# Side-chain changes in a minibinder against a HicB-like antitoxin

The target is a HicB-like antitoxin domain-containing protein from Aerococcus, and the sequence used may be a single domain of it.

Target sequence: MYLYYAIFTPSAGQFAIEFPDLEGAFSCGEDMDEALYMAKDLLEGWLIIAEEEGDPIPTPSLPDDLLVPEDALVLPIEVDLAQAKKKHFPSAE

Starting minibinder: QARRRRKLLAQKEILEEKNGEKMPPHVEKLVEEFANSPDISDEEFDALYFKIMRAFRSFVKEARQ

Predicted complex (target, then binder):
């Protein structure tokens, strides 16, 4: 089980998504529901590829340590990596 | 599928802006193929998605030097 905080920044009627602890982890969503879905999807993909390539998994920052814009939201995103791999690679026999 | 296509396009633009350089041509081709592949199975879609995600990760790693 992995938990990272994502920053959701309103922009032009949408949400920009960033995981500050995860290099290159950016996405977007048309509304808050889509942004939450996209954030989870992004985190799943990032972790799967990092494990696959043998890269170290970063330690999550505490929400109080993040630089959050005034109009942005910070929400925890959780991923069960084993479950995520099953979802995307169900026939890994 | 439409949500992940939009996400990848946005992610590509953000990464290019942050790194100050364009993606390699082969990565841009993959993104175009993904954007123009409206009728593929969920398995094929996930394979292309992860192929592009891997390419983006390599791009970020190279720019980090």
């Amino acid at each position: 089980m992995y938990l990272y905080y994502a920053i959701f920044t309103p922009s032009a009627g949408q949400f920009a998504i960033e995981f500050p602890d995860l290099e290159g982890a950016f996405s977007c969503g048309e509304d808050m529901d889509e942004a939450l879905y996209m954030a989870k999807d992004l985190l799943e993909g990032w972790l799967i590829i990092a494990e696959e390539e043998g890269d170290p998994i970063p330690t999550p920052s505490l929400p109080d340590d993040l630089l959050v814009p005034e109009d942005a939201l910070v929400l925890p995103i959780e991923v069960d990596l084993a479950q995520a791999k099953k979802k995307h690679f169900p026939s890994a026999e | 599928q439409a949500r992940r296509r939009r996400k990848l396009l946005a992610q590509k633009e953000i990464l290019e802006e942050k790194n100050g350089e364009k993606m390699p041509p082969h990565v841009e081709k993959l993104v175009e193929e993904f954007a123009n592949s409206p009728d593929i199975s969920d398995e094929e879609f996930d394979a292309l998605y992860f192929k592009i995600m891997r390419a983006f990760r390599s791009f970020v790693k190279e720019a980090r030097q």

All structures and rankings here come from computed predictions, and none from measurement.

The 65-residue binder meets the target with helices 1 and 3. On helix 1, Arg3, Arg4, Arg6 and Lys7 form salt bridges with an acidic patch made of target Glu30, Glu34 and Asp41, while binder Ile14, Leu15 and Lys18 gather around target Phe26. On helix 3, Phe50, Met53, Arg54 and Arg57 surround target Ile49. Basic side chains along this helix also reach target Glu23, Glu52, Glu53 and Asp55.

Each design is made from and compared with the parent sequence, meaning the best one so far. All changes are in the binder.

## 1. Arg3 to Lys, Arg57 to Val

Changing Arg3 to Lys and Arg57 to Val gives a design that ranks worse. In the parent, Arg3 lies against target Tyr37 and Met38 and pairs with Glu34. Binder Arg57 covers target Trp46, Ile49 and Ala50 while forming salt bridges with Glu53 and Asp55. Valine has neither that reach nor that charge, a plausible cost, but the variant cannot be placed reliably and either change could be responsible.

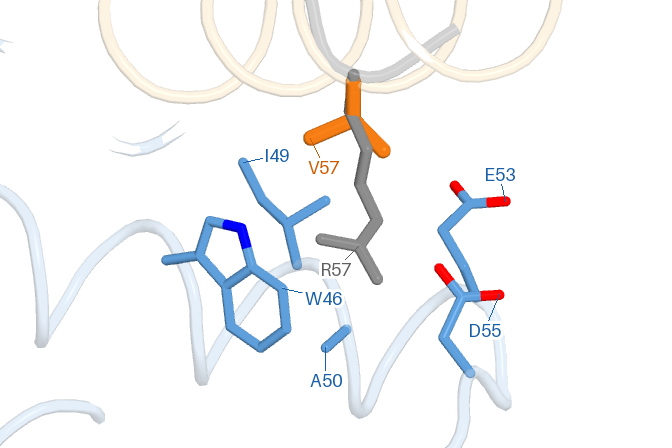
Arg57 to Val near target Trp46, Ile49, Glu53 and Asp55, with the old side chain in gray, the new one in orange and target residues in blue. The close-ups each come from a single predicted structure, whose polar contacts are dashed; a bond that most other predictions lack is treated as absent in the text.

## 2. Lys7 to Gln, Arg57 to Lys

With Lys7 to Gln and Arg57 to Lys, the design ranks about the same, and the parent stays. Gln7 still touches target Ser27 and Met38, trading the Asp41 salt bridge for a hydrogen bond to the Phe26 backbone. Binder Lys57 keeps only the contact with target Ile49 and the salt bridge to Asp55. A long, positive side chain may supply most of what this position needs.

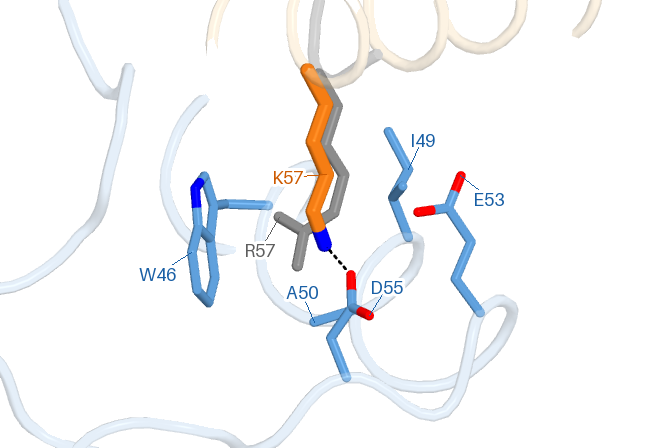
Arg57 to Lys beside target Trp46, Ile49, Glu53 and Asp55.

## 3. Arg54 to Gln

Arg54 to Gln, made alone, ranks worse. This helix 3 arginine rests on target Ile49 and forms a salt bridge with Glu52. Glutamine is shorter and neutral, so loss of the charge pair is a likely explanation, although there is no dependable model of its contacts.

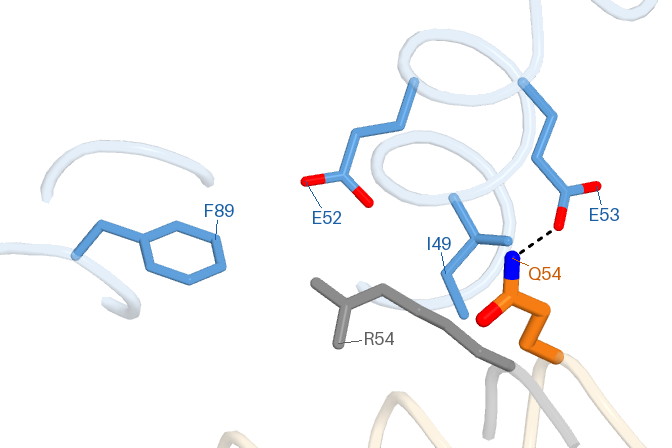
Arg54 to Gln with target Ile49, Glu52, Glu53 and Phe89.

## 4. Arg3 to Ile, Ile14 to Val, Lys18 to Arg, Arg64 to His

Combining Arg3 to Ile, Ile14 to Val, Lys18 to Arg and Arg64 to His leaves the ranking about level, so none is kept. Ile3 still touches target Glu34 and Met38 but gives up Tyr37 and the salt bridge. Binder Val14 and Arg18 stay on target Phe26, and the arginine adds a salt bridge to target Glu18. Binder His64 meets target Glu23 through a hydrogen bond in place of a charge pair. These differences may be small or may offset one another.

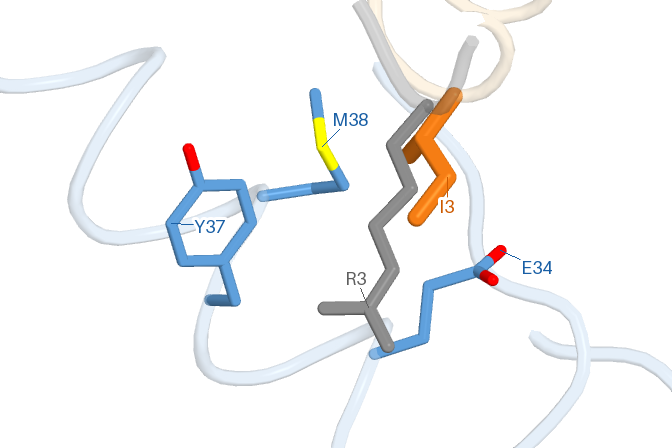
Arg3 to Ile beside target Glu34, Tyr37 and Met38.

## 5. Arg4 to Leu, Lys18 to Glu, Met53 to Val, Arg64 to Lys

The design carrying Arg4 to Leu, Lys18 to Glu, Met53 to Val and Arg64 to Lys ranks far worse. In the parent, these positions contact target Asp41, Phe26, Ile49 and Glu23, respectively. Leucine cannot form a salt bridge, glutamate brings negative charge toward an acidic surface, and valine is shorter and less suited to a helix than methionine. With no trustworthy structure for the variant, the cause remains open.

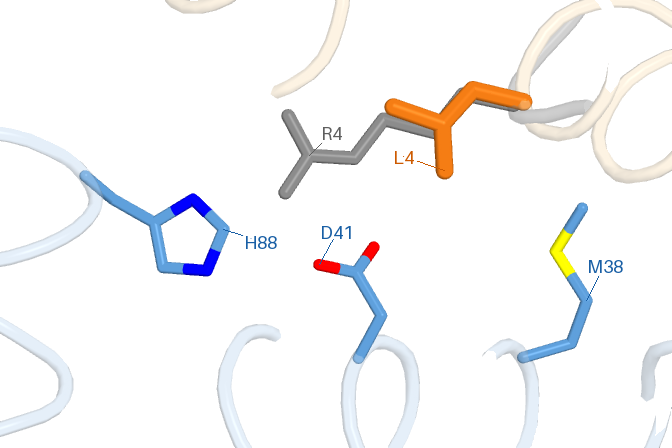
Arg4 to Leu near target Met38, Asp41 and His88.

## 6. Arg3 to Lys, Arg6 to Met, Ala10 to Gly, Arg54 to Tyr

Together, Arg3 to Lys, Arg6 to Met, Ala10 to Gly and Arg54 to Tyr rank worse. The binder's placement is uncertain, but Met6 cannot keep the salt bridges to target Glu30 and Glu34, nor Tyr54 the one to target Glu52. Binder Lys3 preserves its charge, while Gly10 removes a methyl group that only grazes target Cys28. Lost charge pairing would fit the result of design 3.

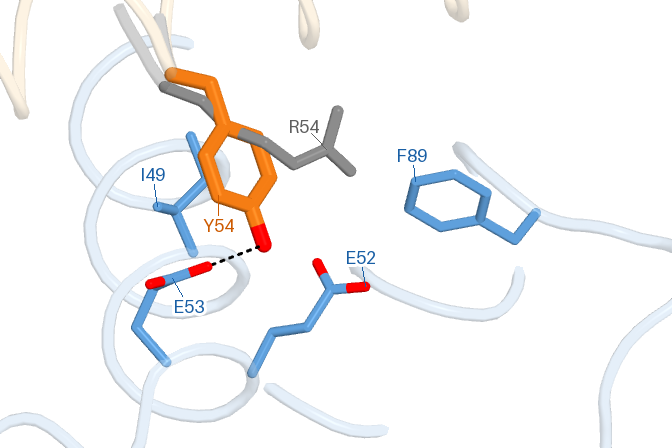
Arg54 to Tyr with target Ile49, Glu52, Glu53 and Phe89.

## 7. Phe50 to Tyr, Arg57 to Ala

Pairing Phe50 to Tyr with Arg57 to Ala ranks far worse. The parent's Phe50 sits among target Gly45, Ile48, Ile49, His88 and Phe89, a largely nonpolar site where a hydroxyl group could be hard to accommodate. Alanine at binder position 57 removes both the long packing surface and the positive charge. Either could matter, and the prediction offers no reliable new contacts to distinguish them.

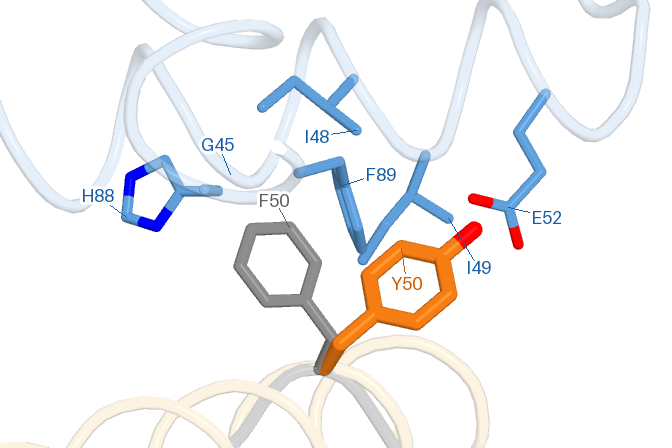
Phe50 to Tyr, overlaid on the parent's pose, among target Gly45, Ile48, Ile49, His88 and Phe89.

## 8. Lys7 to Ala, Glu21 to Lys

With Lys7 to Ala and Glu21 to Lys, the design ranks better and becomes the parent sequence. Ala7 only brushes target Ser27, Cys28 and Met38, and the Asp41 salt bridge is gone. Binder Arg54 also stops packing against target Glu52. Position 21, in a binder loop, has no lasting target contact before or after. The contacts do not explain the gain, though less crowding at 7 or the charge reversal at 21 might.

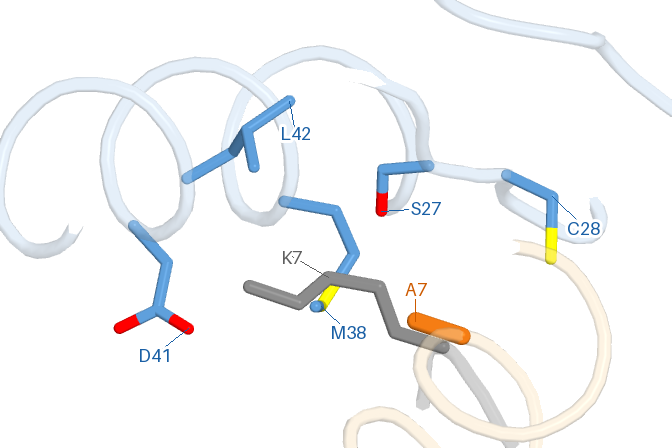
Lys7 to Ala near target Ser27, Cys28, Met38 and Asp41.

## 9. Gln11 to Asn

Gln11 to Asn ranks about level with the new parent and is not adopted. Both helix 1 amides lie against target Phe26, and the hydrogen bond moves from the target backbone at Gly24 to that at Phe26. Binder Met53 loses touch with target Gly45. Either amide seems able to find a backbone partner here.

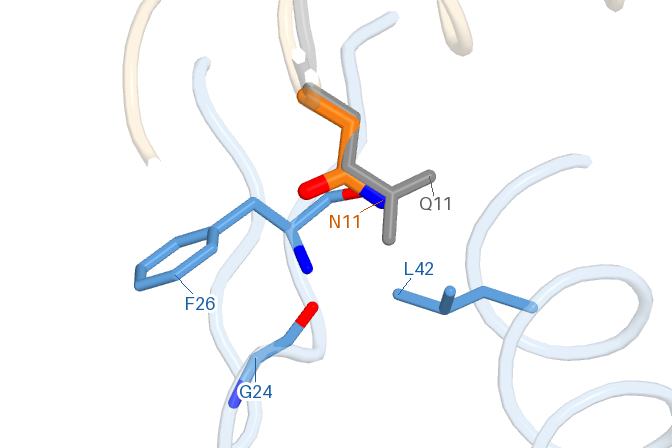
Gln11 to Asn beside target Gly24, Phe26 and Leu42.

## 10. Phe50 to Gln, Arg64 to Ala

Changing Phe50 to Gln and Arg64 to Ala makes the design rank worse. Gln50 loses target Gly45, Ile48 and Ile49 and scarcely reaches His88 and Phe89. Binder Ala64 no longer engages target Glu23. Vacating the nonpolar site is probably costly, although the changes are not tested separately.

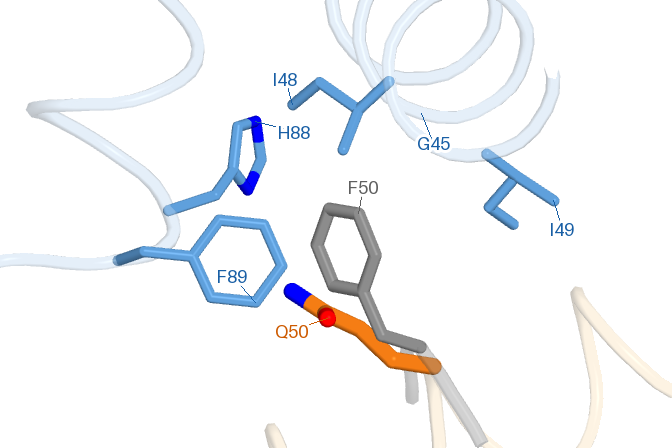
Phe50 to Gln among target Gly45, Ile48, Ile49, His88 and Phe89.

## 11. Asp46 to Asn, Met53 to Leu

The combination of Asp46 to Asn and Met53 to Leu ranks better, and both helix 3 changes carry forward. Where Asp46 hydrogen-bonds to target His88, Asn46 bonds to that residue's backbone, and binder Arg4 gains a hydrogen bond to the same histidine. Leu53 rests on target Ile49, whereas the parent's methionine lies on target Gly45. Closer hydrophobic fit and less negative charge could both contribute.

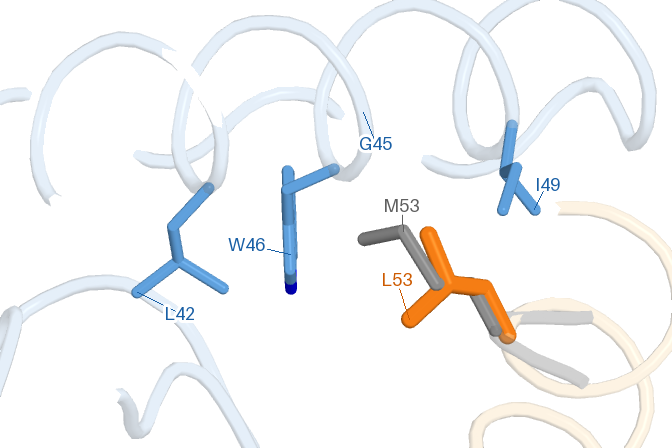
Met53 to Leu facing target Leu42, Gly45, Trp46 and Ile49.

## 12. Arg6 to Met, Gln11 to Leu

Arg6 to Met with Gln11 to Leu ranks worse. Met6 gives up the salt bridges to target Glu30 and Glu34 and just grazes Cys28. Binder Leu11 stays on target Phe26, but its side chain cannot hydrogen-bond to the backbone. Binder Arg3 picks up a salt bridge to target Glu34, apparently too little to compensate.

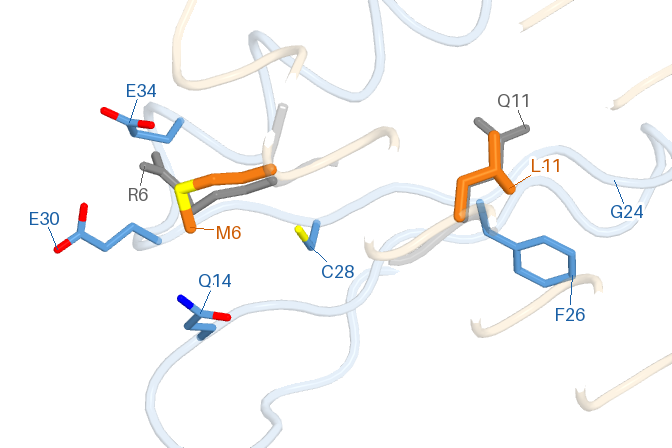
Arg6 to Met and Gln11 to Leu near target Gly24, Phe26, Cys28, Glu30 and Glu34.

## 13. Ala7 to Gly, Glu32 to Asp, Glu33 to Ile, Arg64 to Asn

The design carrying Ala7 to Gly, Glu32 to Asp, Glu33 to Ile and Arg64 to Asn ranks better and replaces the parent. Like alanine, Gly7 makes only glancing contact, now with target Phe26, Ser27 and Cys28. Binder Asn64 exchanges the salt bridge to target Glu23 for a hydrogen bond. Positions 32 and 33, on helix 2, remain outside the interface. No contact clearly accounts for the improvement.

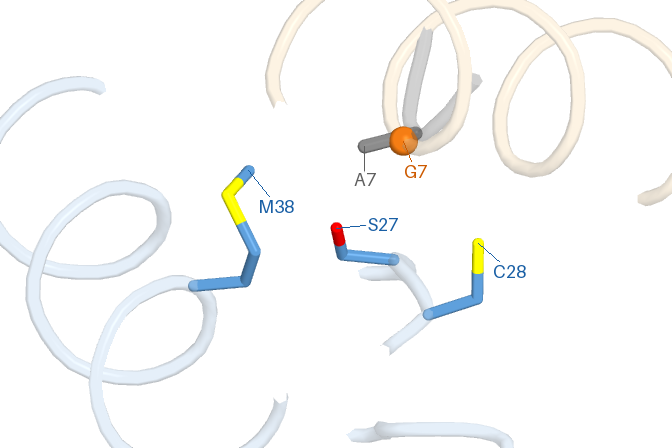
Ala7 to Gly beside target Ser27, Cys28 and Met38.

## 14. Ala35 to Gln, Val60 to Ile

Together, Ala35 to Gln and Val60 to Ile rank better, and both are retained. Position 35, on helix 2, makes no consistent target contact in either form. Ile60 leans on target Glu23 as valine does, while binder Leu15 loses contact with target Gly24. The extra carbon at 60 may improve the fit, but its effect is not isolated.

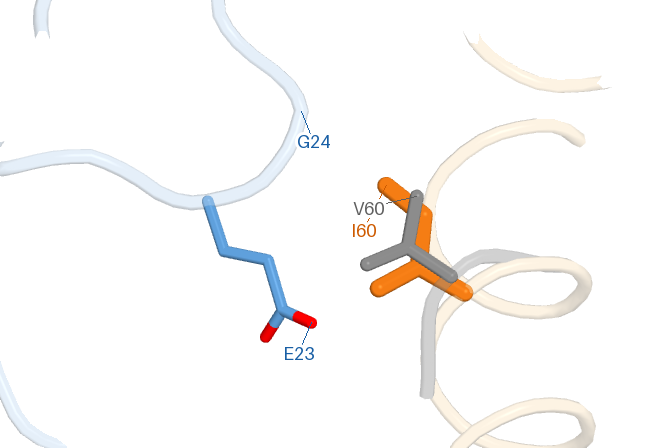
Val60 to Ile next to target Glu23 and Gly24.

## 15. Phe45 to Gly

Phe45 to Gly, made alone, ranks better and enters the parent sequence. Neither residue at this helix 3 position holds a target contact, and binder Tyr49 loses its hydrogen bond to target Asp41. The benefit is presumably indirect, perhaps a shift in how the binder's helices settle.

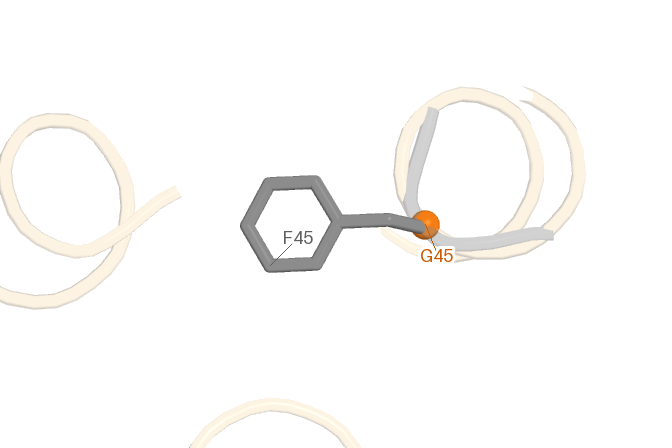
Phe45 to Gly, with no target residue near enough to draw.

## 16. Ala10 to Gln

Ala10 to Gln leaves the ranking essentially unchanged, so alanine stays. In the parent, this helix 1 residue touches target Cys28, and glutamine extends the contact to Ser27. There appears to be room for a longer side chain, but little reward.

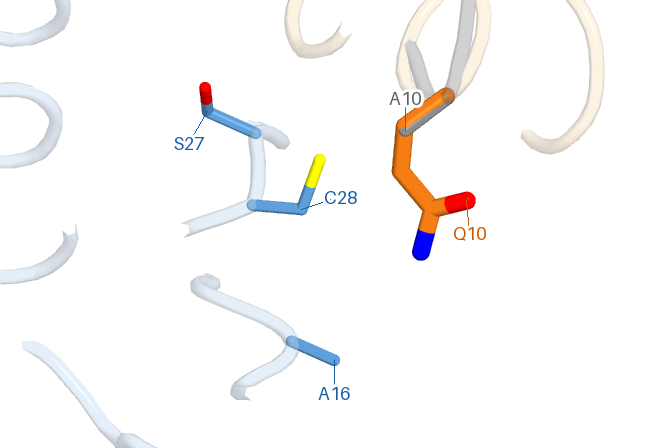
Ala10 to Gln near target Ala16, Ser27 and Cys28.

## What this target wants from a binder

Design 15 is the best overall, accumulating the changes of designs 8, 11, 13, 14 and 15. It ranks far better than the start, and its interface is predicted with confidence.

Final sequence: QARRRRGLLAQKEILEEKNGKKMPPHVEKLVDIFQNSPDISDEEGNALYFKILRAFRSFIKEANQ

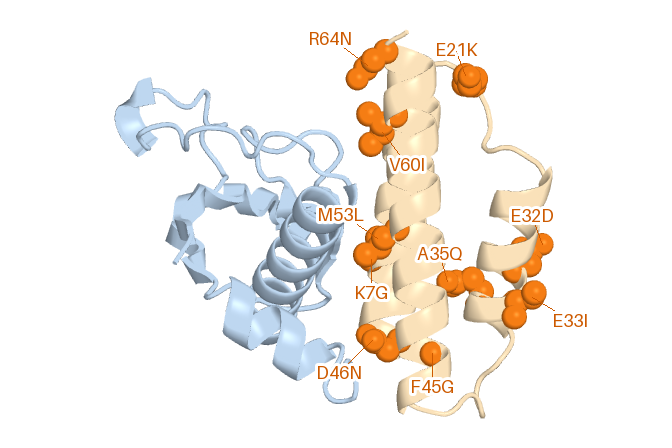
The final complex, with the target in pale blue, the binder in pale orange and side chains that differ from the start as orange spheres.

The predictions favor nonpolar packing bordered by positive charge. On helix 3, that means Phe50 in the site between target Ile48, Ile49 and Phe89, with binder Leu53 alongside and Ile60 farther along. Arginine at 54 and long basic residues at 57 and 61 meet target Glu52, Glu53 and Asp55. On helix 1, Arg4 and Arg6 pair with the other acidic patch, an amide at 11 bonds to the target backbone, and positions 14, 15 and 18 cover target Phe26.

Some salt bridges appear dispensable, since the best design has glycine at 7 and asparagine at 64. Positions outside the interface also count, as glycine at 45 shows.

The predictions argue most directly against removing the charge at 54. From combined changes, they also caution against neutral residues at 4 and 6, short nonpolar ones at 57, an acid at 18, leucine at 11 and added polarity at 50.